# Fitting a minibinder to a minor capsid protein

Our target is a minor capsid protein, or possibly a single domain of one. The site we are looking at is a stretch of helix and the loops around it.

Here is the target sequence: MISDKKEKPRMLAAAEEVGKISRSMLVWANTFPEKPVDIIKYEFLTSDQGDETGMALSTIQGTYITKRFILGGYQAEYQFKLIYRIKPGRSNDKRLDADERLNHFGDWARKNLPDLGDEIRALRVEPTTQSSKFASYEDGYEDYQILMKLTYEVGV

And here is our starting design, a helical minibinder of 86 residues: SELKKRIKKILPFLLKKMEKMNQKERVDLVEKVVEKMNKKQVKTFASKVVLELEEAVGDKKKRKKYHTILAVLFKKLQELIEKEKQ

Backbone model:
């Protein structure tokens, strides 16, 4: 029998931690200076979107522990995405603007770490991909996204 | 602790008042309520509203009020951050 060498560290079962991080990241994302909307919403755009253009932060994968420290505490990762929904029609300029805006968010995030409270320290926030279109809809809307990763420490 | 207690009192008041208001009136009310808040207070209030929004699934009228409150709070937060850079 071959050992499961690819088995990841056990996922943290703390739904409360994921929730706290998601709320903090949403508040943080809404401080992005080039935000093209009044509010970056939480979750997918499908349930609450009433406008032609919208932006949302969505969790891709819950937190998982990447390192455990000898003295206690751990390092973990939180993966999320920022979605920008546009209705470009025939306009490639609108498509390019959406890509540019999302890539600017990635650049801004590298330089502007979130405040995650007293027990959680953000180490790094960075894109894992460049912006890309990921969905087209029959009513002419298109969704663009940038995938992001937060690396953080707990219990320091 | 006193900040969290104050927010717990303010939020139900805002929701009740906003029921009878149009969007412009709602924005004006919330702007007045948050006018003198500092950056920490705005962040705390925004986090509380986000939590309430997560619990209001399926209630479109309530969620719309929360989004209005959040829009004002995030605008205020951006202004306070810019003021600190000057």
């Amino acid at each position: 029998m071959i050992s499961d060498k690819k088995e990841k560290p056990r996922m943290l079962a703390a739904a409360e931690e994921v929730g706290k991080i998601s709320r903090s990241m949403l508040v943080w994302a809404n401080t992005f200076p080039e935000k093209p909307v009044d509010i970056i919403k939480y979750e997918f755009l499908t349930s609450d979107q009433g406008d032609e253009t919208g932006m949302a932060l969505s969790t891709i994968q819950g937190t998982y522990i990447t390192k455990r420290f000898i003295l206690g505490g751990y390092q973990a990762e939180y993966q999320f995405k920022l979605i920008y929904r546009i209705k470009p029609g025939r306009s490639n300029d609108k498509r390019l603007d959406a890509d540019e805006r999302l890539n600017h968010f990635g650049d801004w995030a590298r330089k502007n770490l979130p405040d995650l409270g007293d027990e959680i320290r953000a180490l790094r926030v960075e894109p894992t991909t460049q912006s890309s279109k990921f969905a087209s809809y029959e009513d002419g809307y298109e969704d663009y996204q940038i995938l992001m990763k937060l690396t953080y420490e707990v219990g320091v | 602790s006193e900040l969290k207690k104050r927010i717990k009192k303010i939020l139900p008041f805002l929701l009740k008042k906003m029921e009878k208001m149009n969007q412009k009136e709602r924005v004006d009310l919330v702007e007045k309520v948050v006018e003198k808040m500092n950056k920490k207070q705005v962040k705390t209030f925004a986090s509380k509203v986000v939590l309430e929004l997560e619990e209001a699934v399926g209630d479109k009228k309530k969620r719309k009020k929360y989004h209005t409150i959040l829009a004002v709070l995030f605008k205020k937060l951006q202004e306070l951050i810019e003021k600190e850079k000057q």

Every structure you will meet is computed, and every verdict rests on predictions about the interface, with no affinity measured.

At the outset, the binder's third helix rests against the target's Arg23 and Leu26. Its fourth helix lies across Val27, Asn30 and Thr31 and reaches Ile39 in a loop. We take one mutation at a time and compare each variant with the current lead, the best design so far.

## 1. Leu77→Gln

Leu77→Gln makes the binder far less sticky in the prediction. The binder's Leu77, on the fourth helix, packs against the target's Thr31, and with glutamine there, no reliable binding arrangement emerges. Glutamine is roughly similar in size but polar, so perhaps this spot needs a greasy surface.

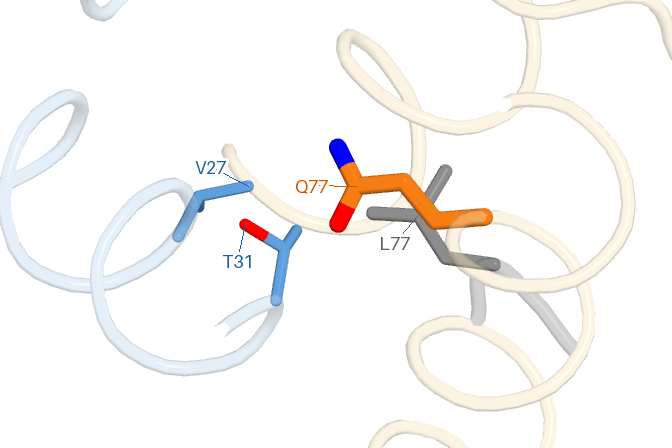
Leu77→Gln beside the target's Val27 and Thr31, with the old side chain in gray, the new one in orange and target residues in blue. In every panel, a dashed line is a polar contact in that particular model; a bond that most other predictions lack is treated as absent in the text.

## 2. Ala46→Leu

The Ala46→Leu variant is predicted to bind much less tightly than the current lead. Ala46, on the binder's third helix, only grazes the target's Val27. You might expect leucine to improve that contact, but the complex becomes uncertain altogether. There may simply be no room for it.

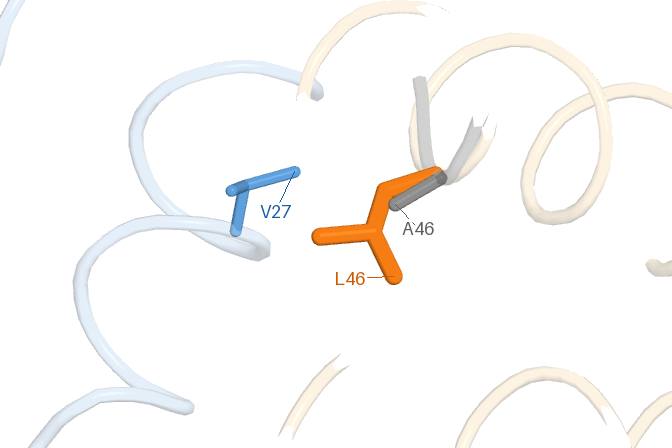
Ala46→Leu next to the target's Val27.

## 3. Leu77→Phe

The calculation places Leu77→Phe far below the current lead. Phenylalanine keeps the position hydrophobic, yet we go from leucine resting on the target's Thr31 to no dependable fit. Shape presumably matters too, and a broad, rigid ring may not settle where leucine does.

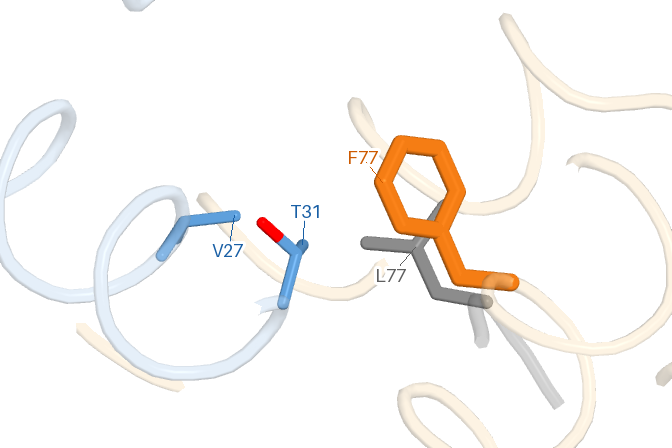
Leu77→Phe with the target's Val27 and Thr31.

## 4. Leu77→Glu

What Leu77→Glu does, basically, is cut predicted binding sharply. Again, leucine's packing on the target's Thr31 gives way to an unresolved complex. Burying a carboxylate means stripping away its water, and this patch probably offers little in return.

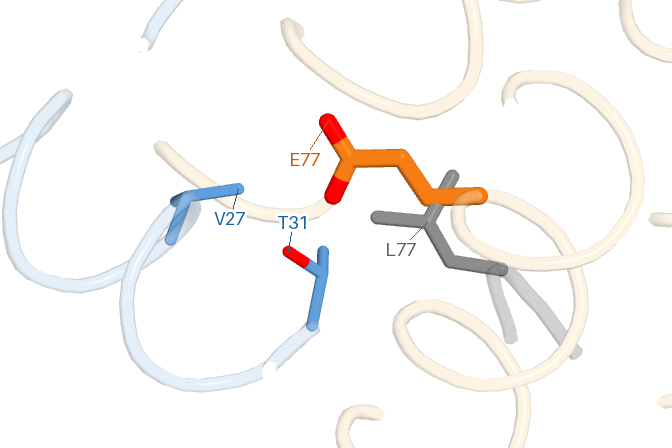
Leu77→Glu near the target's Val27 and Thr31.

## 5. Phe74→Asp

Phe74→Asp leaves the binder with a much weaker computed grip. Phe74, on the binder's fourth helix, spans the target's Val27, Asn30 and Ile39, bridging helix and loop. With aspartate, the binder finds no convincing placement, likely because a short, charged group cannot replace that broad nonpolar face.

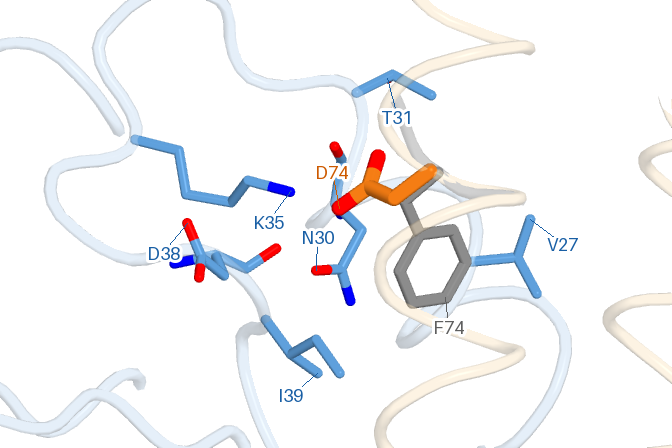
Phe74→Asp, laid onto the earlier design's pose, among the target's Val27, Asn30, Thr31, Lys35, Asp38 and Ile39.

## 6. Arg63→Glu

The Arg63→Glu variant is expected to bind more tightly than the current lead. That may surprise you: Arg63, on the binder's fourth helix, forms a salt bridge with the target's Asp48, while glutamate makes no lasting contact with the target. The contacts do not explain the gain, though the bridge appears dispensable. We carry Glu63 forward.

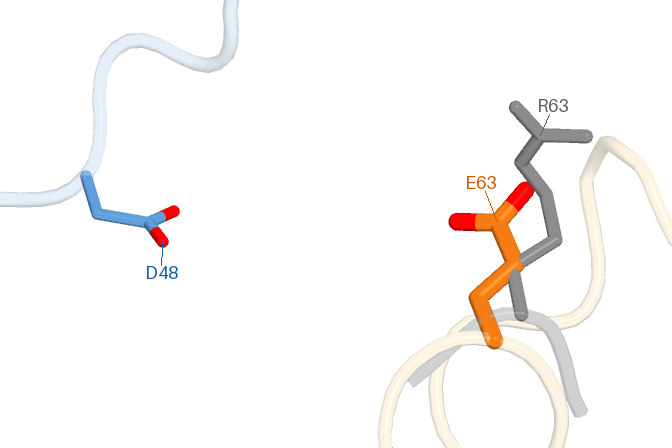
Arg63→Glu and the target's Asp48.

## 7. Ser47→Leu

Ser47→Leu lands far above the current lead in predicted binding. The serine, on the binder's third helix, just brushes the target's Arg23 and Val27, whereas leucine packs against both. Remember that arginine has a hydrocarbon stem, which makes a good partner for leucine.

The neighbours respond as well. The binder's Ala46 now packs on Val27, and its Lys43 hydrogen-bonds to the backbone of the target's Asp115. Filling one gap seems to seat this whole stretch of helix. We keep Leu47 alongside Glu63.

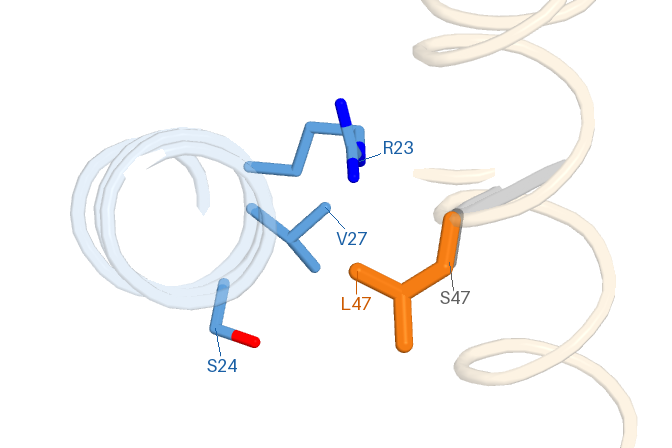
Ser47→Leu with the target's Arg23, Ser24 and Val27.

## 8. Phe74→Ile

Phe74→Ile makes the modelled binder less sticky. Isoleucine keeps the contact with the target's Asn30 but loses Val27 and Ile39, and a new touch between the binder's Leu47 and the target's Ser24 does not make up for it. Isoleucine is hydrophobic, but apparently lacks the ring's reach.

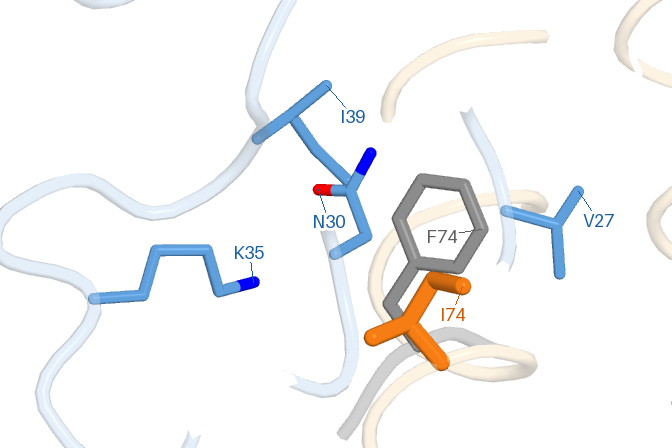
Phe74→Ile among the target's Val27, Asn30, Lys35 and Ile39.

## 9. Leu77→Met

The Leu77→Met variant is predicted to bind about as tightly as the current lead. Methionine preserves the packing on the target's Thr31 and extends to Val27. Being nonpolar and flexible, it can plausibly adopt a leucine-like fit. The added contact brings no clear benefit, so leucine stays.

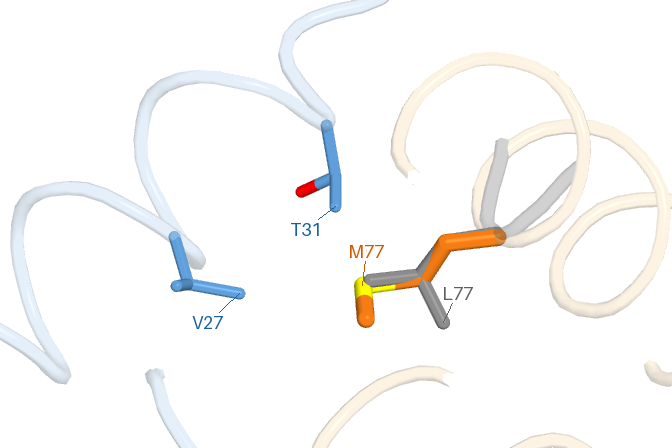
Leu77→Met beside the target's Val27 and Thr31.

## 10. Lys43→Arg

The prediction puts Lys43→Arg above the current lead. Lys43, on the binder's third helix, already has a salt bridge to the target's Asp115 and a hydrogen bond to its backbone. Arginine retains both and also packs against that residue. Its flat guanidinium group offers more surface with the same charge, which may account for the gain. Arg43 joins the current lead.

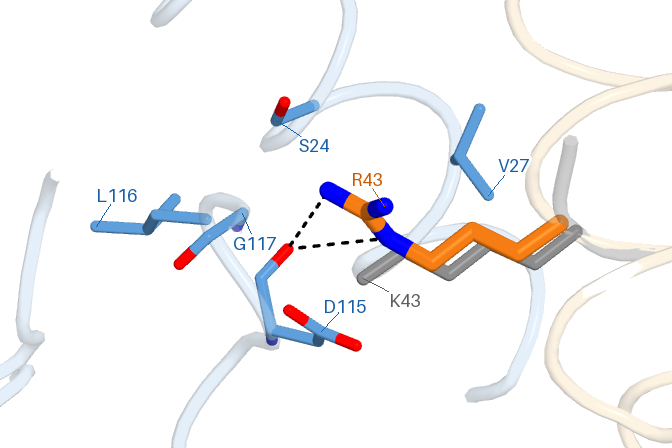
Lys43→Arg with the target's Ser24, Val27, Asp115, Leu116 and Gly117.

## 11. Phe74→Lys

Phe74→Lys reduces predicted binding drastically. In place of a ring lying across the target's Val27, Asn30 and Ile39, we have a slender, charged chain and no trustworthy arrangement of the complex. Both signs of charge have now fared badly here, suggesting that the patch prefers broad, uncharged cover.

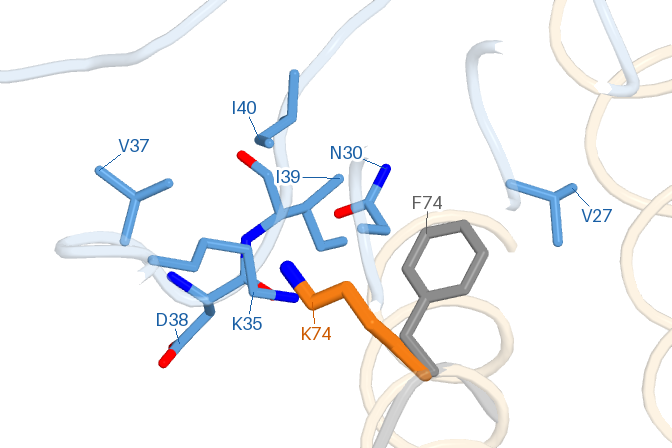
Phe74→Lys, laid onto the earlier design's pose, among the target's Val27, Asn30, Lys35, Val37, Asp38, Ile39 and Ile40.

## 12. Arg43→Leu

With Arg43→Leu, the modelled binder clings far less well. Arginine's salt bridge, hydrogen bond and packing at the target's Asp115 all disappear. Leucine finds no stable partner, and the binder sits differently on the target. We can infer that a positive, hydrogen-bonding side chain here helps fix the binder's position.

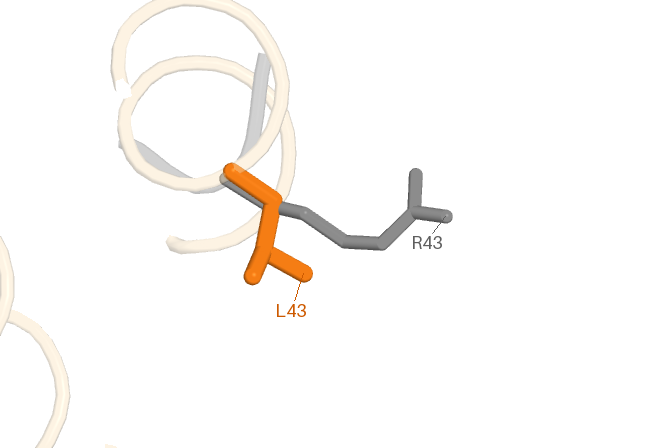
Arg43→Leu, with the old binder laid onto the new pose and no target residue near enough to be drawn.

## 13. Leu77→Ile

The Leu77→Ile variant is expected to bind less tightly than the current lead. Isoleucine still packs on the target's Thr31, but look along the helix. The binder's Phe74 lets go of the target's Ile39, and its Lys85 loses a hydrogen bond to the target's Asn112, although its Gln78 gains one to the backbone of the target's Phe32. Branching closer to the backbone may nudge the helix out of place.

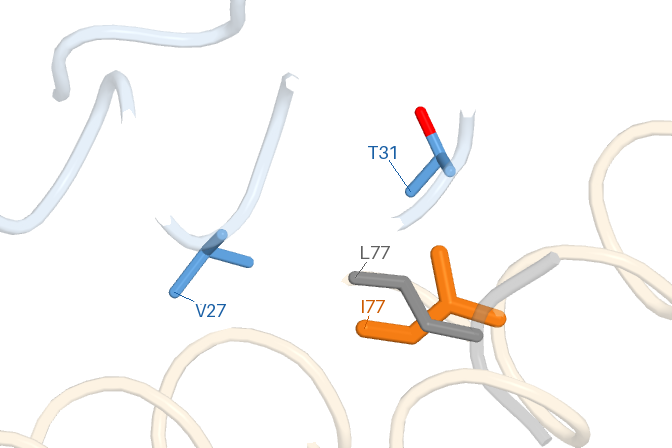
Leu77→Ile near the target's Val27 and Thr31.

## 14. Phe74→Tyr

Phe74→Tyr comes out about level with the current lead in computed binding. Tyrosine keeps the target's Val27 and Asn30 but loses Ile39, while the binder's Gln78 picks up a hydrogen bond to the backbone of the target's Phe32. The aromatic ring seems to be what counts, with the hydroxyl tolerated. We stay with phenylalanine.

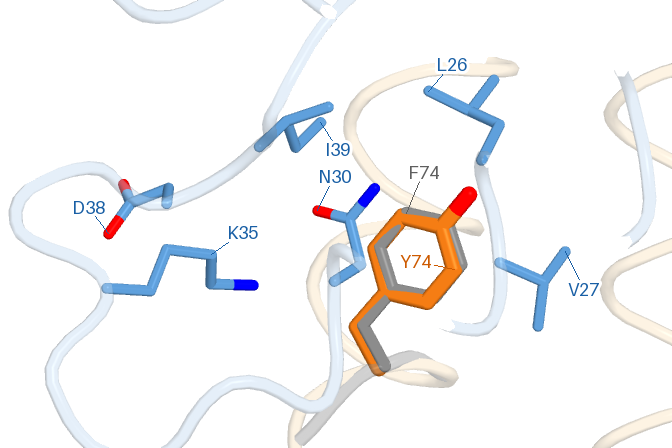
Phe74→Tyr among the target's Leu26, Val27, Asn30, Lys35, Asp38 and Ile39.

## 15. Lys60→Val

What Lys60→Val does is leave predicted binding essentially as it was. At this position on the binder's fourth helix, neither side chain makes sustained contact with the target, so there is probably little to gain or lose. Lysine remains.

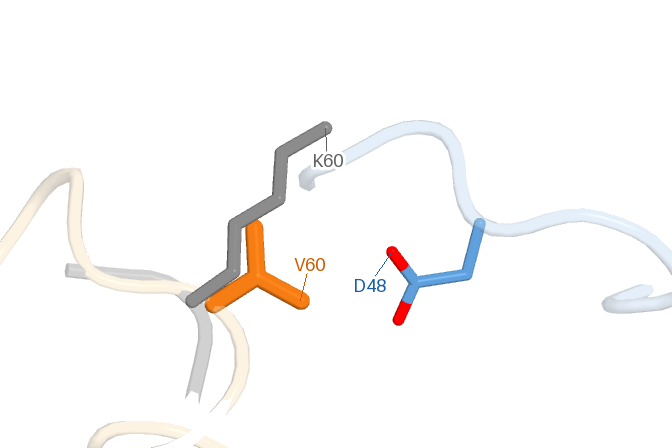
Lys60→Val and the target's Asp48.

## 16. Ala46→Met

Ala46→Met renders the binder far less sticky in the model. In the current lead, alanine already packs on the target's Val27, and with methionine no credible complex forms. Leucine had the same effect, so the likely problem is bulk, which even a flexible chain cannot tuck away.

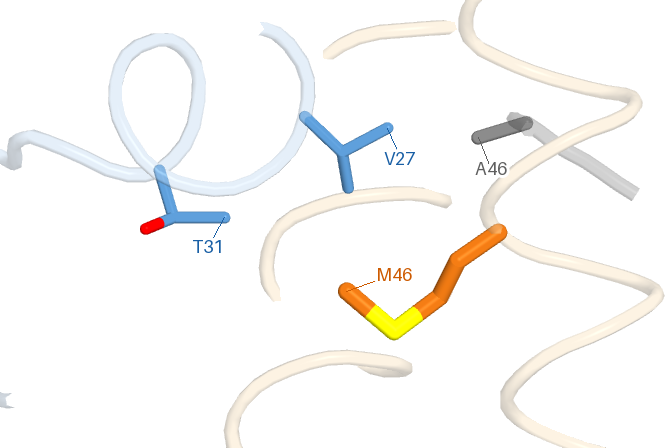
Ala46→Met beside the target's Val27 and Thr31.

## 17. Leu47→Ala

The Leu47→Ala variant is predicted to bind much less tightly than the current lead. Like the original serine, alanine hardly reaches the target's Arg23 and Val27. The binder's Arg43 also loses its hydrogen bond to the Asp115 backbone, and its Glu54 stops packing on Arg23. Since alanine is nonpolar and comfortable in a helix, leucine's advantage probably comes from filling the space.

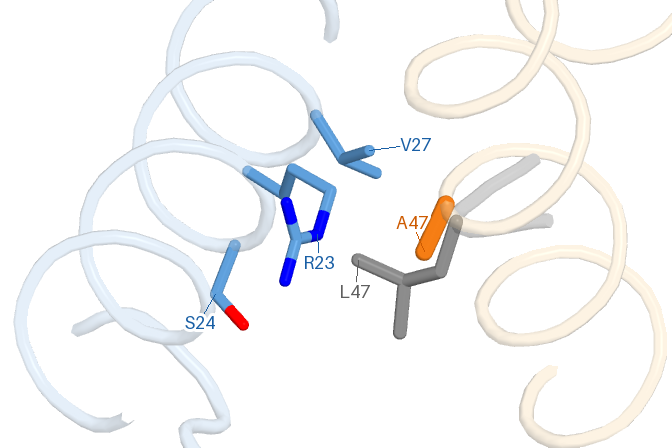
Leu47→Ala with the target's Arg23, Ser24 and Val27.

## What this target wants

Our best design carries Lys43→Arg, Ser47→Leu and Arg63→Glu. It is predicted to bind far better than the starting design, with a confidently modelled interface.

Here is its sequence: SELKKRIKKILPFLLKKMEKMNQKERVDLVEKVVEKMNKKQVRTFALKVVLELEEAVGDKKKEKKYHTILAVLFKKLQELIEKEKQ

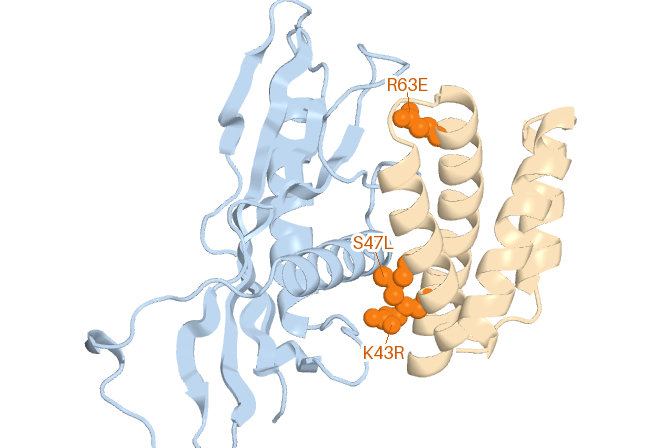
The final complex, with the target in pale blue, the binder in pale orange and the side chains that differ from the start as orange spheres.

On the binder's third helix, the predictions favor a substantial hydrophobic side chain, leucine, at position 47, against the target's Arg23 and Val27. Next door, position 46 should stay small. Position 43 wants a positive charge for the target's Asp115, with arginine ahead of lysine.

On the fourth helix, they favor an aromatic ring at 74, over the target's Val27 and Asn30, and leucine or methionine at 77, against Thr31. Glutamate is preferred to arginine at 63, for reasons the contacts leave open.

The remaining contacts go untested here. The binder's Val50, Leu51 and Glu54 gather around the target's Arg23, its His67 and Ala71 meet Ile39, its Ile81 rests on Thr31, and its Lys85 hydrogen-bonds to Asn112.

Finally, the predictions warn against bulk at 46, a small residue at 47, losing the charge at 43, a charged or smaller side chain at 74, and polar, aromatic or beta-branched residues at 77. Hydrophobicity alone is not enough: the modelled interface rewards the right size and shape in each place.